# An antibody Fv against a DUF1659 domain-containing protein

The target was a DUF1659 domain-containing protein from Eubacterium, possibly a single domain of it. Its site combined a largely nonpolar helical surface, strands bearing charged side chains, and adjoining loops.

Target sequence: MAYERQKLKNELKIYLNYGEEGGKIKKKLKTFGGLSTDEAIATPEAVVRTAKALGTLMDPIISDITNVMYYDNIETA

Starting Fv: VH: EVQLVESGGGLVKPGGSLRLSCAASGYTLNKYVLHWVRQAPGKGLEWIGYIIAIADFRHYNEKFKTRFTISVDKAKNSAYLQMNSLRAEDTAVYYCTRHDFKIGAFDYWGQGTLVTVSS VL: DIQMTQSPSSLSASVGDRVTITCRASEDIDDDLAWYQQKPGKVPKLLIYDADTLQTGVPSRFSGTGSGTDYTLTISSLQPEDVATYFCQQDVDFSLTFGQGTKLEIK

Here is the predicted structure of the unmutated complex.
């Protein structure tokens, strides 16, 4: 049986908290492509450091940092 | 006064290479994100990619990532676009533009540099 | 990727007319939208960011409205110097996309 999973891309997702507006917390999501698909390079420490560096370019507080690894599932013969 | 000045455009044959420069003044590249965007004659804007100098982070439009490379020289406050394996369809005006993440927009654009890829 | 579709592709209007240009995103972009003006032979210039916030130095006849997936740029009274192509741009997904542009002419 010839099936394999190949890493396709790795996306950084930064959740931003803009503070309270009208009794609700205003939140937004920004998505950054281009994280390494090599998990030895895109370690949790590297991902968080990258996100925090991006945060210095923004006003709102970062509430959550996640990444999403996308896979291509292939039948190879 | 914030300024971005592109240079290095010109005529190149198919298969050739060219390096564009973007000199920034009036601000520090570390404080913003820099994008390269191109516009073919009579066409719309096409995003090439960006570099986030403070994070040493790059991301490219999939169309270009095997042929184009973005880099920065922080000491010169300049960014570069290395273009390899050029094709006729790469003929365009190439802009560098500043992305202000606080407003979510490109607030300053260079004047552009023309690249013509022709036999 | 988030696709941006502008409407119309081109239009002609008279000086003094109210002009509207629309931009539709393929998914909710939560007001993270910018509008740009590119006059013939010139570089793009930022007009509006965050869907409705006017950039410094932009005439007050320009305004932006909309939410979710549907956004509108309005010129309240068209002037001769407003001849340009107008572009929208989403700022949610940093594989960035622009609208295809709307060419505005004076008839």
């Amino acid at each position: 049986m010839a099936y394999e999973r190949q890493k396709l891309k790795n996306e950084l997702k930064i959740y931003l908290n803009y503070g309270e507006e009208g009794g609700k917390i205003k939140k937004k999501l920004k998505t950054f492509g281009g994280l390494s698909t090599d998990e030895a390079i895109a370690t949790p420490e590297a991902v968080v450091r990258t996100a925090k560096a991006l945060g210095t370019l923004m006003d709102p507080i970062i509430s959550d940092i996640t990444n999403v690894m996308y896979y291509d599932n292939i039948e190879t013969a | 006064e914030v300024q971005l000045v592109e240079s290095g455009g010109g005529l190149v044959k198919p298969g050739g290479s060219l390096r564009l420069s973007c000199a920034a003044s009036g601000y520090t590249l570390n404080k913003y994100v820099l994008h390269w965007v191109r516009q073919a004659p009579g066409k719309g804007l096409e995003w090439i990619g960006y570099i986030i100098a403070i994070a040493d982070f790059r991301h490219y439009n999939e169309k270009f990532k095997t042929r184009f490379t973005i880099s920065v020289d922080k000491a010169k406050n300049s960014a570069y676009l290395q273009m390899n394996s050029l094709r006729a369809e790469d003929t365009a005006v190439y802009y560098c533009t500043r992305h202000d993440f606080k407003i979510g927009a490109f607030d300053y654009w260079g004047q552009g540099t023309l690249v013509t890829v022709s036999s | 990727d988030i696709q941006m579709t502008q409407s119309p592709s081109s239009l002609s209007a008279s000086v003094g007319d109210r002009v509207t240009i629309t931009c539709r995103a393929s998914e909710d972009i939560d007001d993270d939208l910018a509008w740009y003006q590119q006059k013939p032979g010139k570089v793009p210039k930022l007009l509006i960011y965050d869907a409705d916030t006017l950039q410094t130095g932009v005439p007050s006849r320009f305004s932006g409205t909309g939410s979710g997936t549907d956004y509108t740029l309005t010129i309240s009274s068209l002037q001769p110097e407003d001849v340009a192509t107008y572009f929208c741009q989403q700022d949610v997904d940093f594989s960035l996309t622009f609208g295809q542009g709307t060419k505005l002419e004076i008839k």

Binder residues are labelled heavy or light and numbered sequentially along each chain. All structures, and all judgments of whether an edit raised, lowered or preserved binding, were computed rather than measured. Each design was made from the best so far, the incumbent, and its edits were carried forward only if it improved on that incumbent.

## Around the target's glycine loop

The first design put serine in place of heavy Phe57, threonine in place of heavy His59 and tryptophan in place of light Phe94. It was predicted to bind more weakly. Heavy Phe57 had rested against target Gly33, Gly34, Leu35 and Thr50, a surface that serine only grazed. Threonine preserved histidine's hydrogen bonds to the glycine backbones, while tryptophan gave up packing against target Lys30 and Thr31. Lost packing was a plausible cause, though no single edit could be blamed.

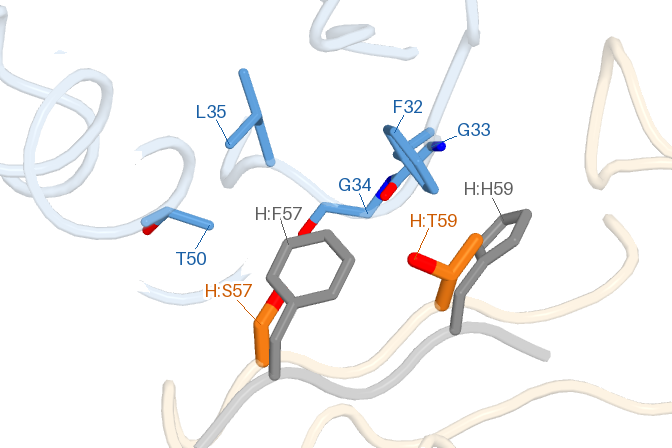
Serine in place of heavy Phe57 and threonine in place of heavy His59 near target Gly33, Gly34 and Leu35, with old side chains gray, new ones orange and target residues blue. Throughout, dashed lines are the polar contacts of just the one model drawn; the text counts only contacts that most of the models share.

Leucine in place of heavy Arg58 was predicted to be harmless. Arginine had only brushed target Gly34, and leucine made no lasting contact, so the position seemed to contribute little. The starting Fv remained the incumbent.

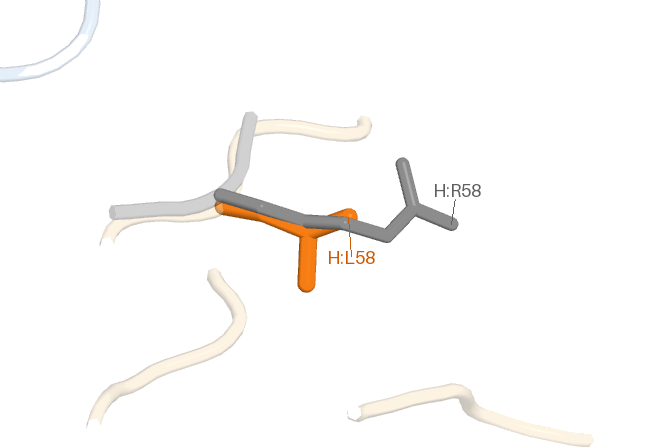
Leucine in place of heavy Arg58, with no target residue near enough to be drawn.

## The nonpolar patch and the neighbouring strand

Tyrosine in place of heavy Val33 was expected to reduce affinity. Valine had scarcely reached target Leu57, whereas tyrosine lay against target Phe32, Leu54 and Leu57. However, heavy Phe101 lost target Phe32 and Leu57 and met Leu16 and Lys30 instead. The two binder rings probably competed for one patch, so the new contacts came at a neighbour's expense.

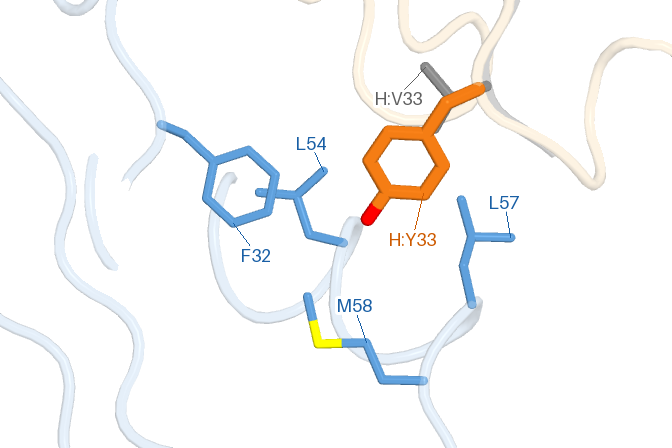
Tyrosine in place of heavy Val33, beside target Phe32, Leu54, Leu57 and Met58.

The next design combined tryptophan in place of heavy Phe101, glutamate in place of light Asp32 and tryptophan in place of light Phe94. Together they were predicted to weaken binding. The heavy-chain tryptophan exchanged target Leu54 for Lys30. Glutamate kept the salt bridges to target Lys28 and Lys30 but no longer packed against Lys28, and the light-chain tryptophan again lost packing along the strand. All three side chains had grown, perhaps beyond what fitted comfortably.

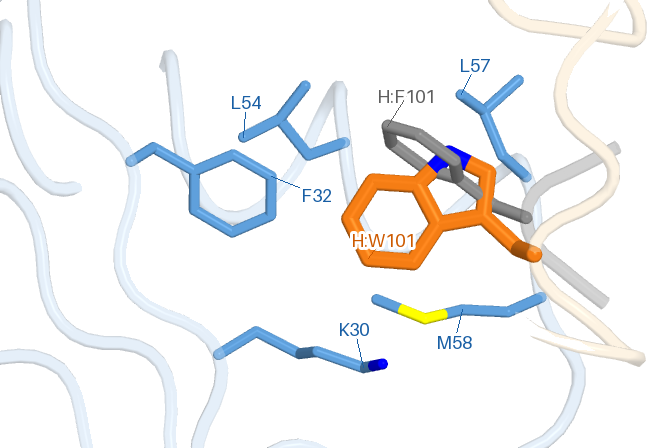
Tryptophan in place of heavy Phe101, among target Lys30, Phe32, Leu54, Leu57 and Met58.

With arginine in place of light Phe94, the Fv was predicted to bind more weakly. Phenylalanine had covered target Lys30, Thr31 and Phe32 and formed a backbone hydrogen bond with Thr31. Arginine made only glancing contact with target Thr31 and Glu11, despite the latter's opposite charge. Light Val92 also lost its backbone bond to target Thr31, suggesting that the loop's pairing with the strand had loosened.

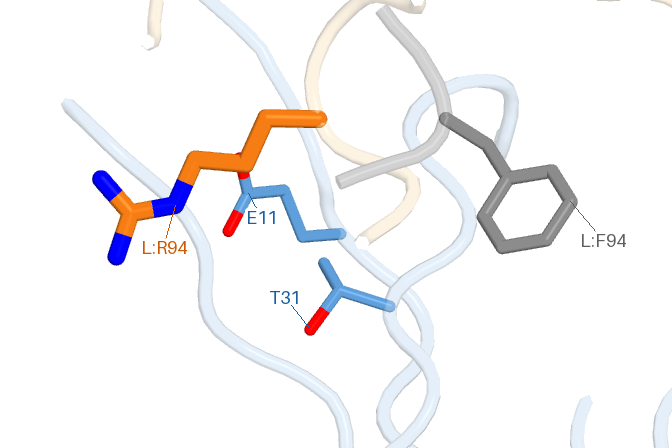
Arginine in place of light Phe94 near target Glu11 and Thr31, with the old binder overlaid on the new pose.

Tyrosine in place of heavy Phe101 was predicted to be harmful. The ring retained target Phe32, Leu57 and Met58 but lost Leu54. Farther away, light Asp30 and Asp91 lost backbone hydrogen bonds to target Lys28 and Lys30, respectively. A hydroxyl is costly to bury without a partner, and accommodating it may have shifted the interface.

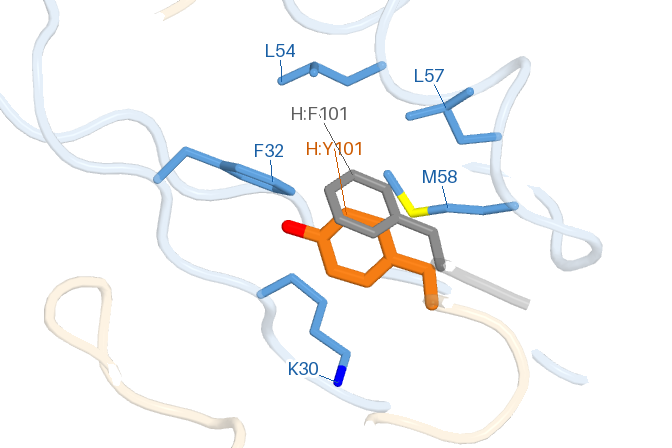
Tyrosine in place of heavy Phe101, with target Lys30, Phe32, Leu54, Leu57 and Met58.

Methionine in place of heavy Lys102 was expected to leave affinity about the same. It stayed against target Asp59 but could not form lysine's salt bridge. That bridge may have been worth little, as is common when water competes for the charges. The edit was not kept.

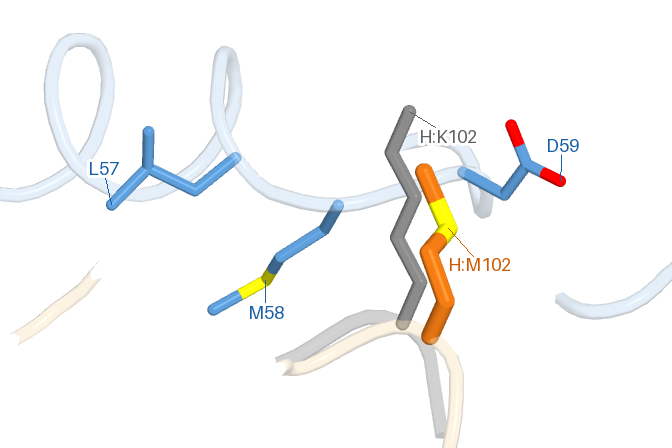
Methionine in place of heavy Lys102, near target Leu57, Met58 and Asp59.

Leucine in place of heavy Phe101 was predicted to strengthen binding, and this design became the incumbent. Leucine held target Phe32, Leu57 and Met58 and gave up Leu54. Tyrosine and tryptophan had lost that contact too, so it could not explain the differing outcomes. A smaller, wholly nonpolar side chain may simply have fitted the patch with less strain.

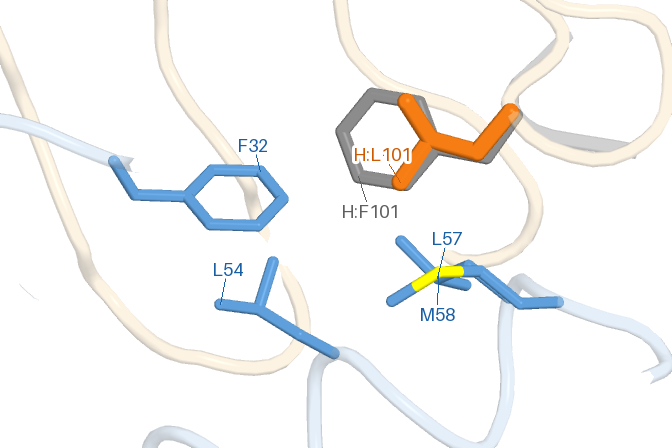
Leucine in place of heavy Phe101, beside target Phe32, Leu54, Leu57 and Met58.

## The flanks of the patch and the charged rim

Leucine in place of heavy Phe57 came together with serine in place of light Asp93 and serine in place of light Phe94. The combination was expected to enhance affinity, and all three edits joined the incumbent. Leucine kept a smaller footprint, on target Gly34 and Leu35. Replacing light Asp93 removed a negative charge near target Glu11, while light Ser94 hydrogen-bonded to that glutamate and lay against target Thr31 and Phe32. Relieved repulsion and the new bond may have outweighed some lost contacts with the target's lysines, but the edits were never tested separately.

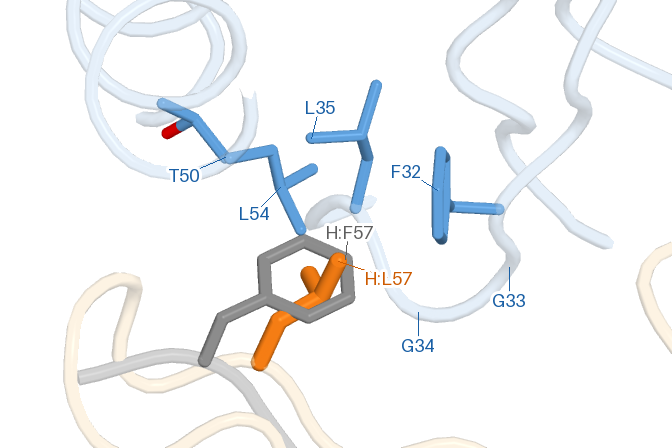
Leucine in place of heavy Phe57, near target Gly33, Gly34, Leu35 and Thr50.

Aspartate in place of heavy Gly104 was predicted to be neutral and was not carried forward. Where glycine had made no stable contact, aspartate formed a salt bridge with target Lys30, although heavy Lys102 lost contact with target Met58. Light Asp32 and Asp91 already paired with target Lys30, so another acid perhaps added little.

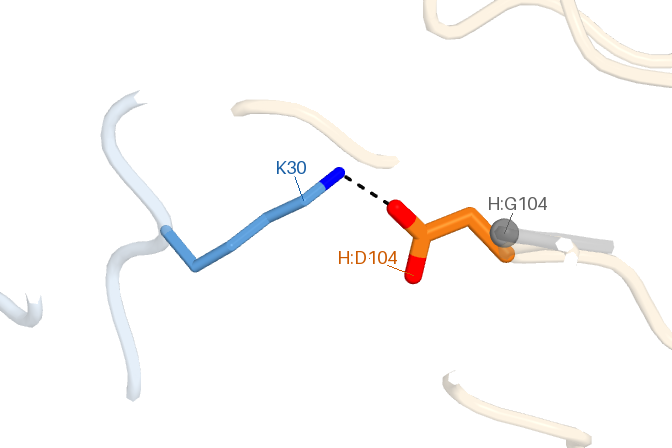
Aspartate in place of heavy Gly104, with target Lys30.

A design with tyrosine in place of heavy Ile54 was predicted to bind more weakly. Tyrosine kept isoleucine's contacts with target Ala53 and Leu57 and added Thr56, while heavy Ala55 reached target Leu54. These contacts did not explain the outcome: touching more of the helix was not enough to improve the design.

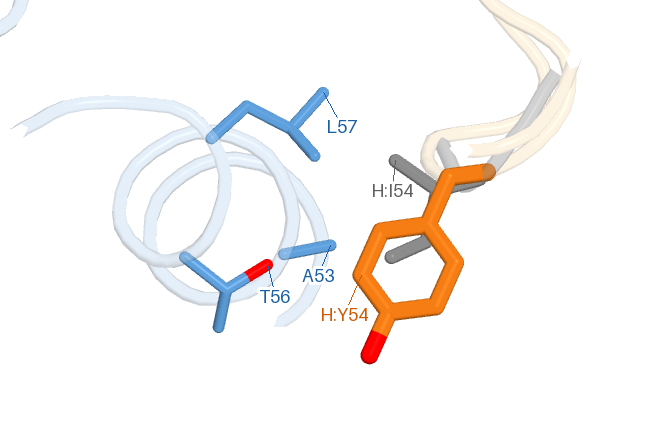
Tyrosine in place of heavy Ile54, beside target Ala53, Thr56 and Leu57.

Another design carried tyrosine in place of heavy Lys102, tyrosine in place of light Asp30 and glutamate in place of light Asp91. It was expected to reduce affinity sharply. In this incumbent, heavy Lys102 had lain along target Leu57 and Met58 as well as pairing with Asp59, and tyrosine kept only packing against Asp59. Light Tyr30 lost the backbone hydrogen bond to target Lys28. Glutamate preserved the bridge to target Lys30, but light Asp32 lost its own. Losses on both chains probably added up, despite a new bridge from light Asp50 to target Lys28.

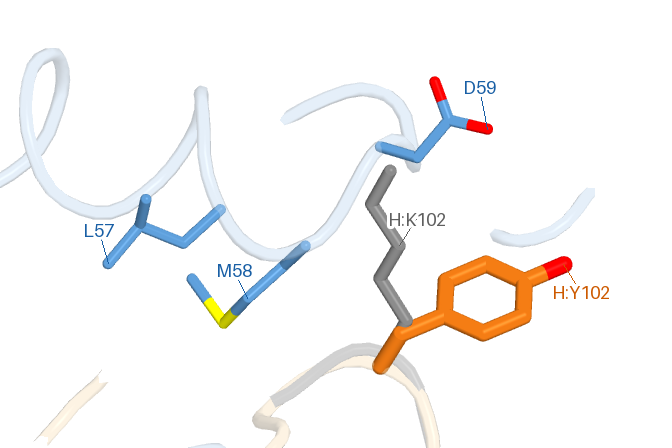
Tyrosine in place of heavy Lys102, near target Leu57, Met58 and Asp59.

## CDR-H2 and its neighbours

Leucine in place of heavy Asn30, glutamate in place of heavy Leu57 and tryptophan in place of light Asp91 were together predicted to be harmful. Heavy position 30 stayed at the fringe of the site. Glutamate left target Gly34 and Leu35 for Thr50, and tryptophan replaced the salt bridge to target Lys30 with packing. Either the new charge by an uncharged loop or the missing charge by the lysine could have been responsible.

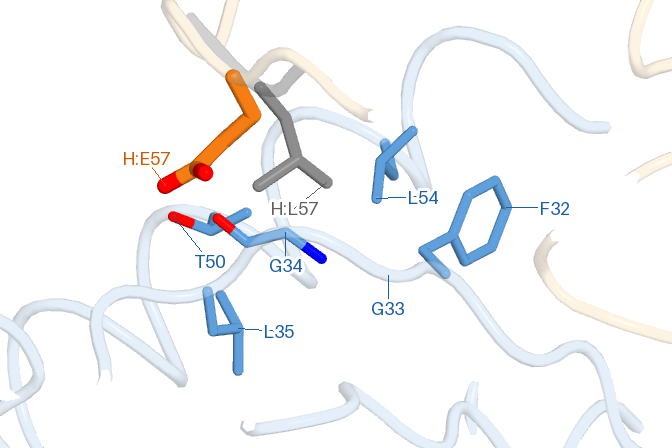
Glutamate in place of heavy Leu57, near target Gly34, Leu35 and Thr50.

Glutamine in place of heavy Leu57, arginine in place of heavy His59 and threonine in place of light Ser94 were predicted to weaken binding greatly. Glutamine traded leucine's packing for a hydrogen bond to the backbone of target Gly33. Arginine brought a positive charge close to target Lys9, and threonine lost the bond to target Glu11 while gaining bonds to Thr31. The added hydrogen bonds apparently failed to offset the repulsion and lost contacts, though each edit's share was unresolved.

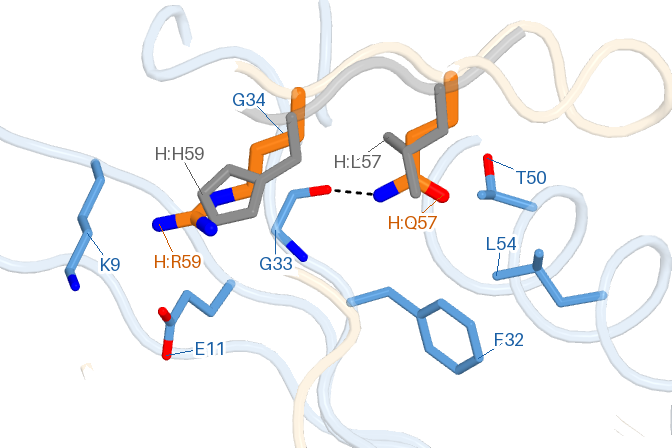
Glutamine in place of heavy Leu57 and arginine in place of heavy His59, with target Lys9, Glu11, Gly33 and Gly34.

Valine in place of heavy Ile52 was predicted to leave binding essentially unchanged, so the incumbent stayed. Shorter by one carbon, valine kept target Leu54 but no longer reached Phe32, which suggested that this extra reach was dispensable.

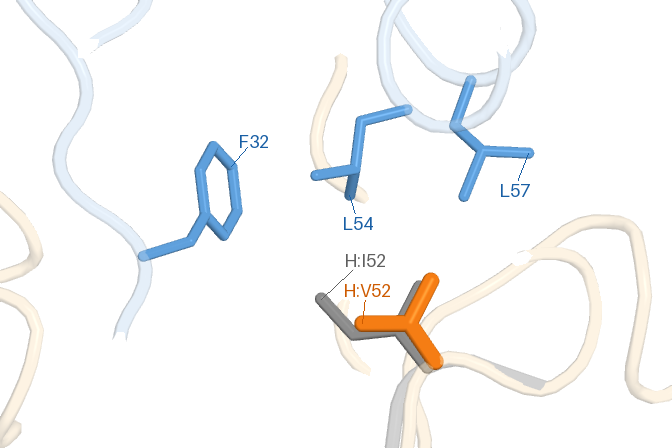
Valine in place of heavy Ile52, beside target Phe32, Leu54 and Leu57.

## The whole interface

The best design overall had leucine in place of heavy Phe57 and Phe101, and serine in place of light Asp93 and Phe94. It was predicted to bind far more tightly than the starting Fv, and its interface was modelled with confidence.

Final Fv: VH: EVQLVESGGGLVKPGGSLRLSCAASGYTLNKYVLHWVRQAPGKGLEWIGYIIAIADLRHYNEKFKTRFTISVDKAKNSAYLQMNSLRAEDTAVYYCTRHDLKIGAFDYWGQGTLVTVSS VL: DIQMTQSPSSLSASVGDRVTITCRASEDIDDDLAWYQQKPGKVPKLLIYDADTLQTGVPSRFSGTGSGTDYTLTISSLQPEDVATYFCQQDVSSSLTFGQGTKLEIK

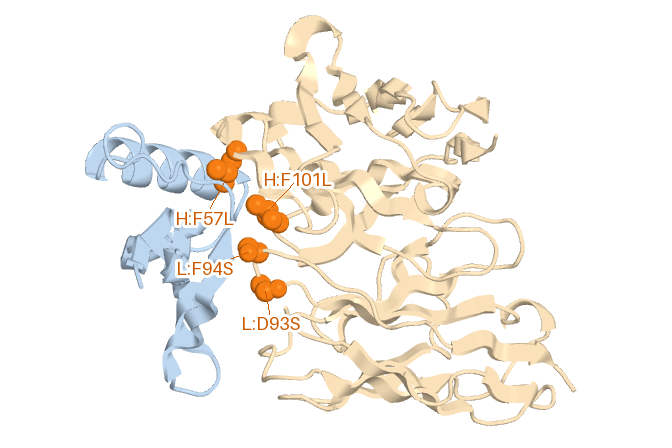
The final complex, with the target pale blue, the binder pale orange and side chains that differ from the start as orange spheres.

The predictions favored medium-sized aliphatic side chains on the target's nonpolar surface: heavy Leu101 against target Phe32, Leu57 and Met58, heavy Ile52 (or valine) and Ile54 along the helix, and heavy Leu57 by the glycine loop. On the polar side, they favored keeping light Asp30, Asp32 and Asp91 around target Lys28 and Lys30, with small, uncharged serines at light 93 and 94 near target Glu11. Heavy 102 accepted lysine or, in the starting Fv, the similarly flexible methionine. Of the retained edits, only heavy Leu101 was tested alone.

The predictions disfavored tyrosine at heavy 33, 54 and 101, and arginine at light 94. Combined edits also argued, less certainly, against polar side chains at heavy 57, arginine at heavy 59 and tryptophan at light 94. Overall, they favored good fit and matched charge over added bulk.